# Nanobody recognition of a Nitrosomonas calcium-binding repeat protein

The surface this nanobody covers, on a hemolysin-type calcium-binding repeat-containing protein from Nitrosomonas, is built from short helices, strands and loops. Leucines and phenylalanines lie beside polar stretches rich in aspartate and serine.

Target: MSISIDDESTGQDDFIGDDNNDHFHAGDGDNTLTGGGGDDGLDGGAGNDVLTGDLGNDVLIGGEGNDNLNGGDGDDHLDGGEGDDVLIGDLGDDVLHAGGGNDDLTGGAGNDQFSFYAAGNFTVQDFDASADLLVFESDSTGIDSLEKLLSEISSFEDTSEGVVVHFVNDVASITLIGIQSNDLSADMVGFS

Starting nanobody: QVQLVESGGGLVQPGGSLRLSCAASGRNVNKHAMNWVRQPPGKGLEWVSGIRKKGNRTVYADSVEGRFTIIRDNDKKMVYLQMTSLKTEDTAVYYCAKDIPLVGFYTGGFDSEGQGTQVTVSS

Computed backbone of the complex, before any changes:
Amino acid sequence: MSISIDDESTGQDDFIGDDNNDHFHAGDGDNTLTGGGGDDGLDGGAGNDVLTGDLGNDVLIGGEGNDNLNGGDGDDHLDGGEGDDVLIGDLGDDVLHAGGGNDDLTGGAGNDQFSFYAAGNFTVQDFDASADLLVFESDSTGIDSLEKLLSEISSFEDTSEGVVVHFVNDVASITLIGIQSNDLSADMVGFS
Amino acid sequence: QVQLVESGGGLVQPGGSLRLSCAASGRNVNKHAMNWVRQPPGKGLEWVSGIRKKGNRTVYADSVEGRFTIIRDNDKKMVYLQMTSLKTEDTAVYYCAKDIPLVGFYTGGFDSEGQGTQVTVSS
Repeated sequence: MSISIDDESTGQDDFIGDDNNDHFHAGDGDNTLTGGGGDDGLDGGAGNDVLTGDLGNDVLIGGEGNDNLNGGDGDDHLDGGEGDDVLIGDLGDDVLHAGGGNDDLTGGAGNDQFSFYAAGNFTVQDFDASADLLVFESDSTGIDSLEKLLSEISSFEDTSEGVVVHFVNDVASITLIGIQSNDLSADMVGFS
Repeated sequence: QVQLVESGGGLVQPGGSLRLSCAASGRNVNKHAMNWVRQPPGKGLEWVSGIRKKGNRTVYADSVEGRFTIIRDNDKKMVYLQMTSLKTEDTAVYYCAKDIPLVGFYTGGFDSEGQGTQVTVSS
């Protein structure tokens, strides 16, 4: 039996799913949501939330606040939302939507997509040049092509830790740990 | 070091088709993204298309998207550019090149390594 909970309370709540496809919507407050097995939907709402998909192909939405999202095993979709979020895809082919703010992204194993739709300063901890993709969401960013992307980048800054890709007017930066500017090529970017 | 030999160019009318080939040699060609760049008459090099080392992703300049298809065959160490709906502005010498970093688009150049192949689109 799938579990479906829509809680608009402002308290700190724990939501723990079973092996079925569960759906949790936590309202305000700092909540902890665990999907368990199955393909789950977890929505933290407002507050600083902790979301764990565990097994299955899960959808995790942090919402507002500084959230921690872990997809777990399977092909997961994570969206940090607003605030300074930590997103971990872990195993499988994951899609990590950073959102706004200063976000920390780890794809994990598999072919992962790091997707950008809002202003902010983003760190990608483990970009795999042979498997992963940086994706720019065209509706929100206006970046729908390589030519447009290049017009929006102001500079590439190589540091001892990796490359920082700076965007014009300081609206965003993307730091790729372990990658230098000469390692980042056109086949590693995409548009949605 | 990879050695690249381009072929398949020629004279075509607007609307025509051509398929360019890039024969690659060297031990590491399959470890690189491969690209086509072109040099129109009297102009610098401009990037046309790229393909990931496994062939699982392709990317195109806006001016050619929908008309050109890049293909690679890692077993034969070949890269192709299938061109259709050719326009007079596609007239150029076409080169294949390995890895082109994004930063290279700002420094004004792509290093071509072969002699290229001439494509002329003229009525």

All structures are computed, and every effect comes from comparing predicted interfaces rather than from measurement. Numbering is sequential along each chain, not by an antibody scheme, and all target residues named here lie above 123. Each mutant is made from the parent, the best design so far.

## K53R/R57L

Binder K53 rests against target S130, and R57 against L133. The pair of substitutions makes for a worse predicted binder, so the starting design remains the parent. Neither new side chain is placed reliably, leaving the loss unexplained.

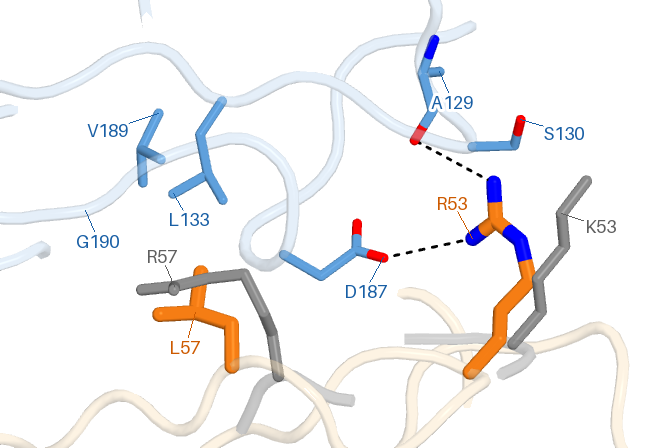
K53R/R57L near target S130 and L133, with old side chains gray, new ones orange and target residues blue. Dashes in these pictures mark polar contacts in a single prediction; the text goes by what most predictions agree on, which may be fewer bonds.

## R52L/L102T

Binder R52 forms a salt bridge with target D187 and hydrogen bonds to the D132 and D187 backbones. L102 contacts F156, L184, S185 and A186, and pairs its backbone with that of L184. This mutant is expected to fall short of the parent and is dropped. Its geometry is uncertain, but leucine cannot supply arginine's polar bonds, and threonine offers less nonpolar surface.

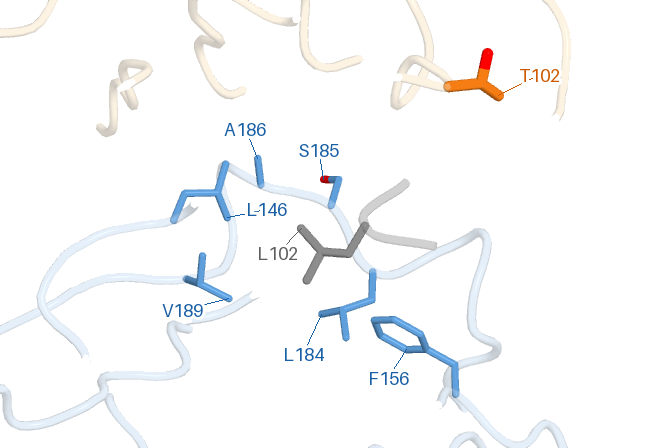
L102T, laid onto the parent's pose, near target F156 and L184.

## R57E/Y106R

Binder R57 touches target L133, while Y106 lies on L150, I153 and F156 and hydrogen bonds to the L150 backbone. With both replaced, the binder is predicted to underperform the parent, which stays. No dependable contacts emerge. Glutamate may be repelled by this acidic target, and arginine may suit the hydrophobic patch poorly.

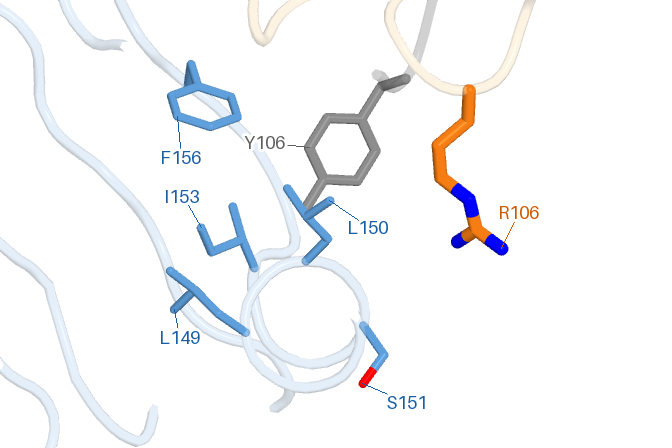
Y106R, superimposed on the parent's pose, near target L150, I153 and F156.

## V103G/Y106R

Binder V103 contacts target S181 and shares F156 with Y106. Predicted binding goes down, and the parent is kept. The new positions are unresolved, though removing both valine and the aromatic ring plausibly uncovers F156.

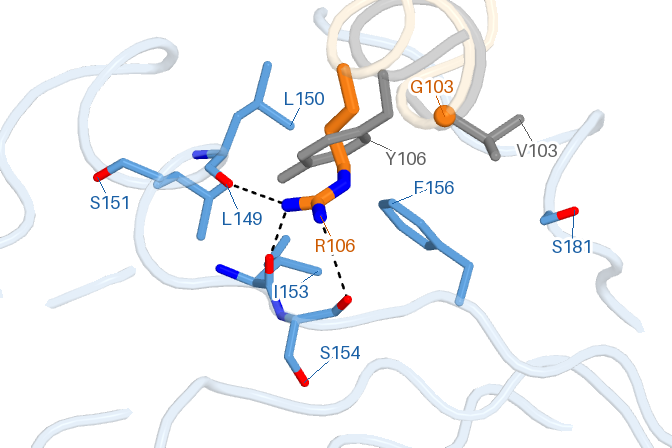
V103G/Y106R beside target L150, F156 and S181.

## V103I/Y106L

The same binder residues, which flank target F156, now become isoleucine and leucine. The computed result is a worse binder, which is set aside. Neither side chain has a trustworthy placement. Both are nonpolar, so shape or tyrosine's hydroxyl may matter beyond hydrophobicity.

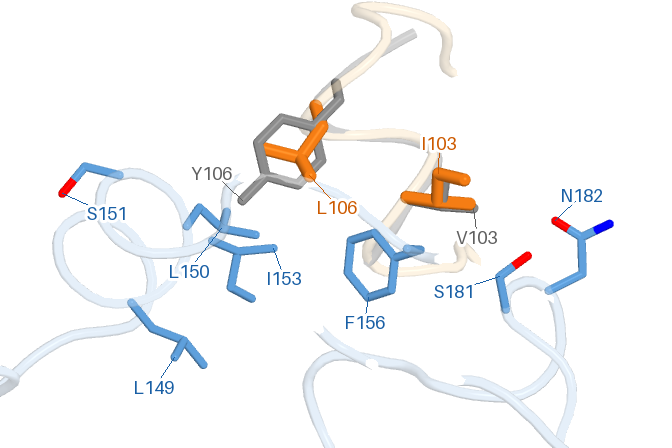
V103I/Y106L beside target I153, F156 and S181.

## I100V/P101L

Binder I100 grazes target S185 and A186, and P101 sits against N182. The mutant is expected to bind less well than the parent, which stands. Its contacts are uncertain, but proline restricts the backbone, and replacing it may loosen the loop that carries L102.

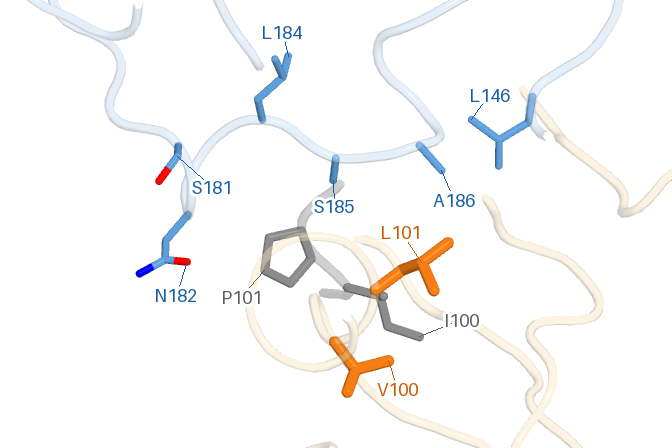
I100V/P101L, laid onto the parent's pose, near target N182, S185 and A186.

## L102I/Y106F

Binder L102 lies against target F156 and L184, and Y106 bonds to the L150 backbone. With these substitutions in place, the binder is predicted to underperform and is dropped. The model cannot place them firmly. Shifting leucine's branch point or deleting tyrosine's hydroxyl could each be responsible.

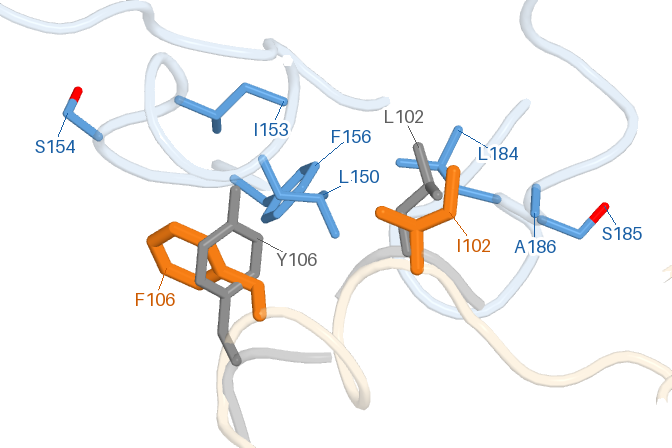
L102I/Y106F among target L150, F156 and L184.

## A33S/F105I

Binder A33 brushes target D187, and F105 covers L146 and L150. Predicted binding rises sharply, and this mutant becomes the parent.

S33 lightly touches S185 and D187, while I105 keeps only L150. Hydrogen bonds shift elsewhere: Y106 moves from the L150 backbone to that of I153, and R52 gains the A129 backbone and now bonds to D187 through its own backbone. A smaller residue at 105 may let the binder settle differently, and serine may suit the nearby aspartate, but their contributions cannot be separated.

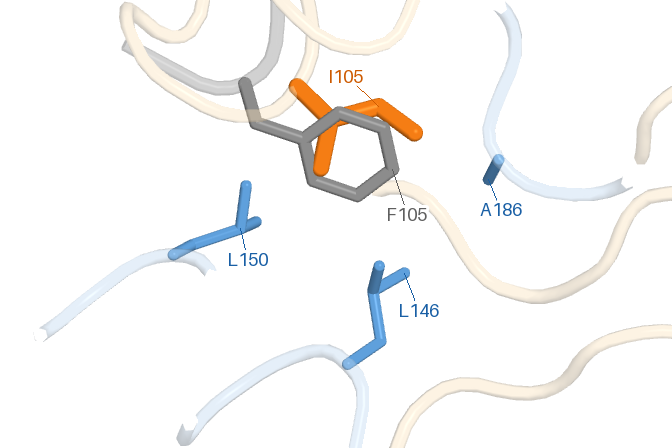
F105I beside target L146, L150 and A186.

## K54R/P101I

Binder K54 has only glancing contact with target S130, and P101 meets N182. These substitutions make for a far worse predicted binder and are discarded. Their placement is unclear. Since arginine preserves the charge, losing proline's constraint seems the likelier cause.

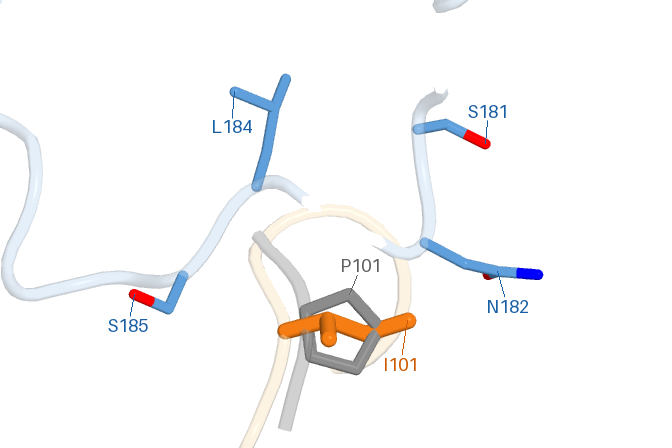
P101I near target S181, N182 and L184.

## I51Y/P101T

Binder I51 just reaches target D187, and P101 leans on N182. The mutant is expected to fall far short of the parent, which stays. Y51 still skims D187 and T101 still meets N182, so the contacts do not explain the loss. Loop flexibility or crowding within the nanobody might.

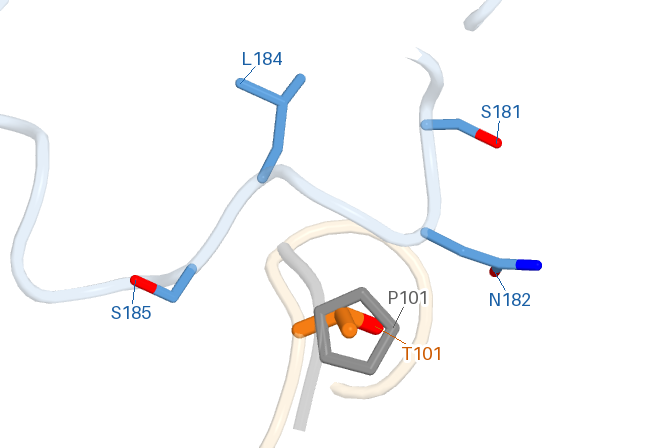
P101T near target N182 and S185.

## R52I/I105L

Binder R52 hydrogen bonds to target A129, D132 and D187 and lies against M188, while I105 contacts L150. With both changed, the binder is predicted to underperform by a wide margin, and the parent is retained. The new arrangement is uncertain, but isoleucine's side chain cannot donate arginine's hydrogen bonds, which may account for the drop.

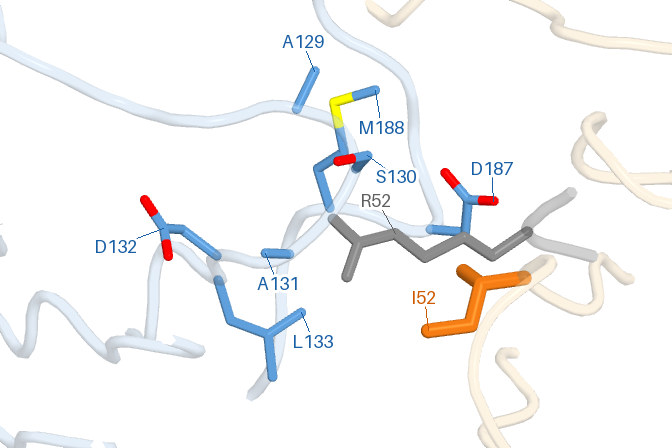
R52I beside target A129, D132, D187 and M188.

## S33H/P101Q

Binder S33 sits at the fringe of target S185 and D187, and P101 adjoins N182. Computed binding falls steeply, leaving the parent in place. Neither residue is reliably located. Histidine may be too bulky here, or the loop may again need its proline.

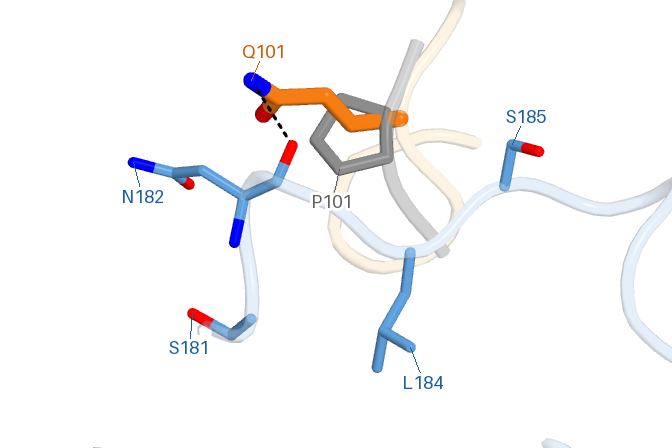
P101Q near target S181, N182 and S185.

## K53H/R57H

Binder K53 touches target S130. In this parent, R57 contacts L133 and hydrogen bonds to the D187 and V189 backbones. The two histidines make for a better predicted binder and are carried forward.

H53 retains S130, and H57 lies against L133 and D187 while keeping the V189 bond. Compact rings that can both pack and hydrogen bond may fit this edge better than long, flexible cations, despite the target's acidity.

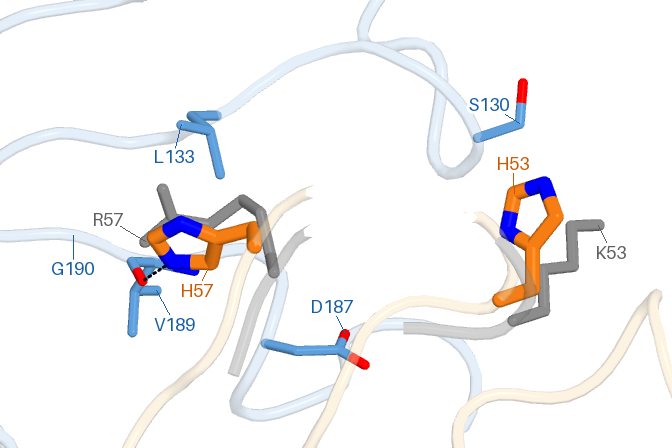
K53H/R57H beside target S130, L133, D187 and V189.

## V59I/G104A

Binder V59 contacts target L146, A186 and D187, whereas G104 has no lasting partner. The mutant is expected to surpass the parent and replaces it.

I59 gives up L146, keeps A186 and D187, and reaches V189 and F191. Its extra carbon may fill nonpolar space along that strand. A104 makes no consistent target contact, though it could help by stiffening the loop.

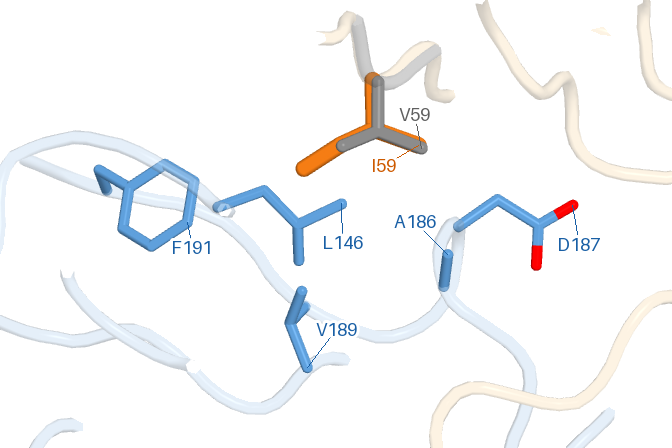
V59I among target L146, A186, V189 and F191.

## I59V/I100Y

Binder I59 spans target A186, D187, V189 and F191, and I100 skims S185 and A186. With these substitutions, the binder is predicted to underperform the parent greatly and is set aside.

V59 returns to its earlier contacts, Y100 forms a backbone hydrogen bond with A186, and L102 gains L146. Lost packing on V189 and F191 probably contributes, and the bulky tyrosine may distort the loop despite its new bond.

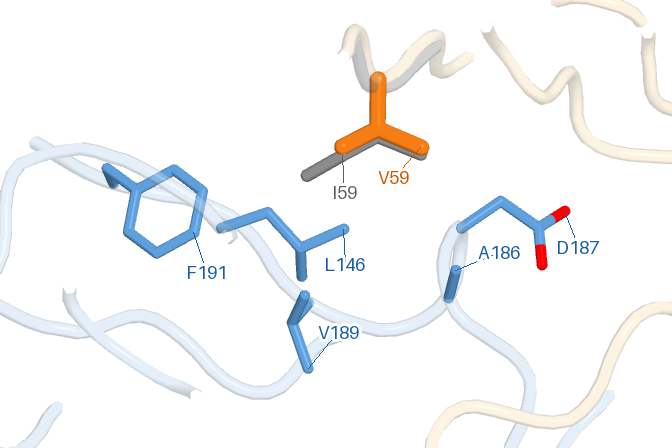
I59V among target L146, D187, V189 and F191.

## G50L/Y106V

Binder G50 scarcely meets target D187. Y106 covers L150, I153 and F156 and bonds to the I153 and S154 backbones. Predicted binding drops sharply, and the parent stands.

L50 contacts A186 and D187, and S33 presses on D187. R52 trades its own backbone's bond to D187 for a salt bridge and a bond to that residue's backbone. However, V106 keeps only L150, R52 loses M188, and binder W47 loses A186. The gains around D187 apparently cannot offset these losses.

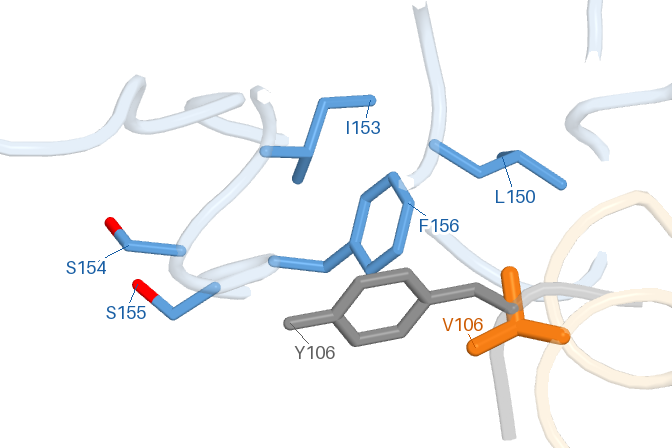
Y106V beside target L150, I153, S154 and F156.

## A33S/K53H/R57H/V59I/G104A/F105I

The best design is the mutant that added V59I/G104A. It is predicted to bind far better than the start, with a confidently modelled interface in which binder S33 hydrogen bonds to target D187.

Final nanobody: QVQLVESGGGLVQPGGSLRLSCAASGRNVNKHSMNWVRQPPGKGLEWVSGIRHKGNHTIYADSVEGRFTIIRDNDKKMVYLQMTSLKTEDTAVYYCAKDIPLVAIYTGGFDSEGQGTQVTVSS

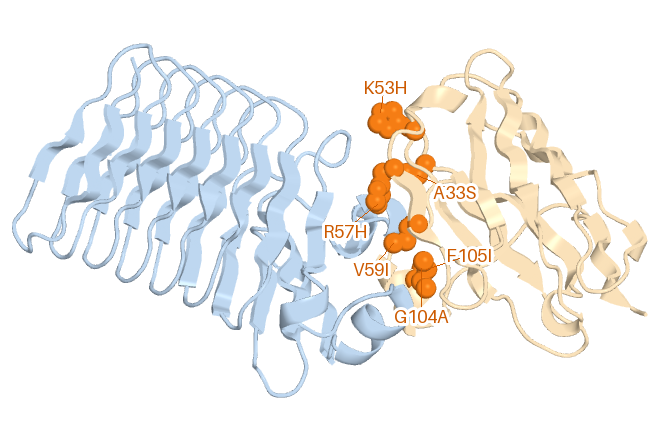
The final complex, with the target pale blue, the binder pale orange and side chains that differ from the start as orange spheres.

## What the target wants from a binder

The predictions favor closely fitted nonpolar side chains over target L150, I153 and F156: leucine at binder position 102, valine at 103, isoleucine at 105, and tyrosine at 106, whose hydroxyl can reach the target backbone. W47 covers target L146, and isoleucine at 59 extends the packing to V189 and F191.

Around target S130, D132 and D187, they favor hydrogen bonding groups: a small serine at 33, arginine at 52, and histidines at 53 and 57. Positive charge alone appears to be a poor guide.

They argue against replacing binder R52, P101, L102 or Y106, since every mutant that did so ranked lower, even with conservative changes. Added bulk at 33, 50, 51 or 100 beyond the final residues also accompanied large predicted losses. Because substitutions came in pairs, each preference for a single position remains an inference.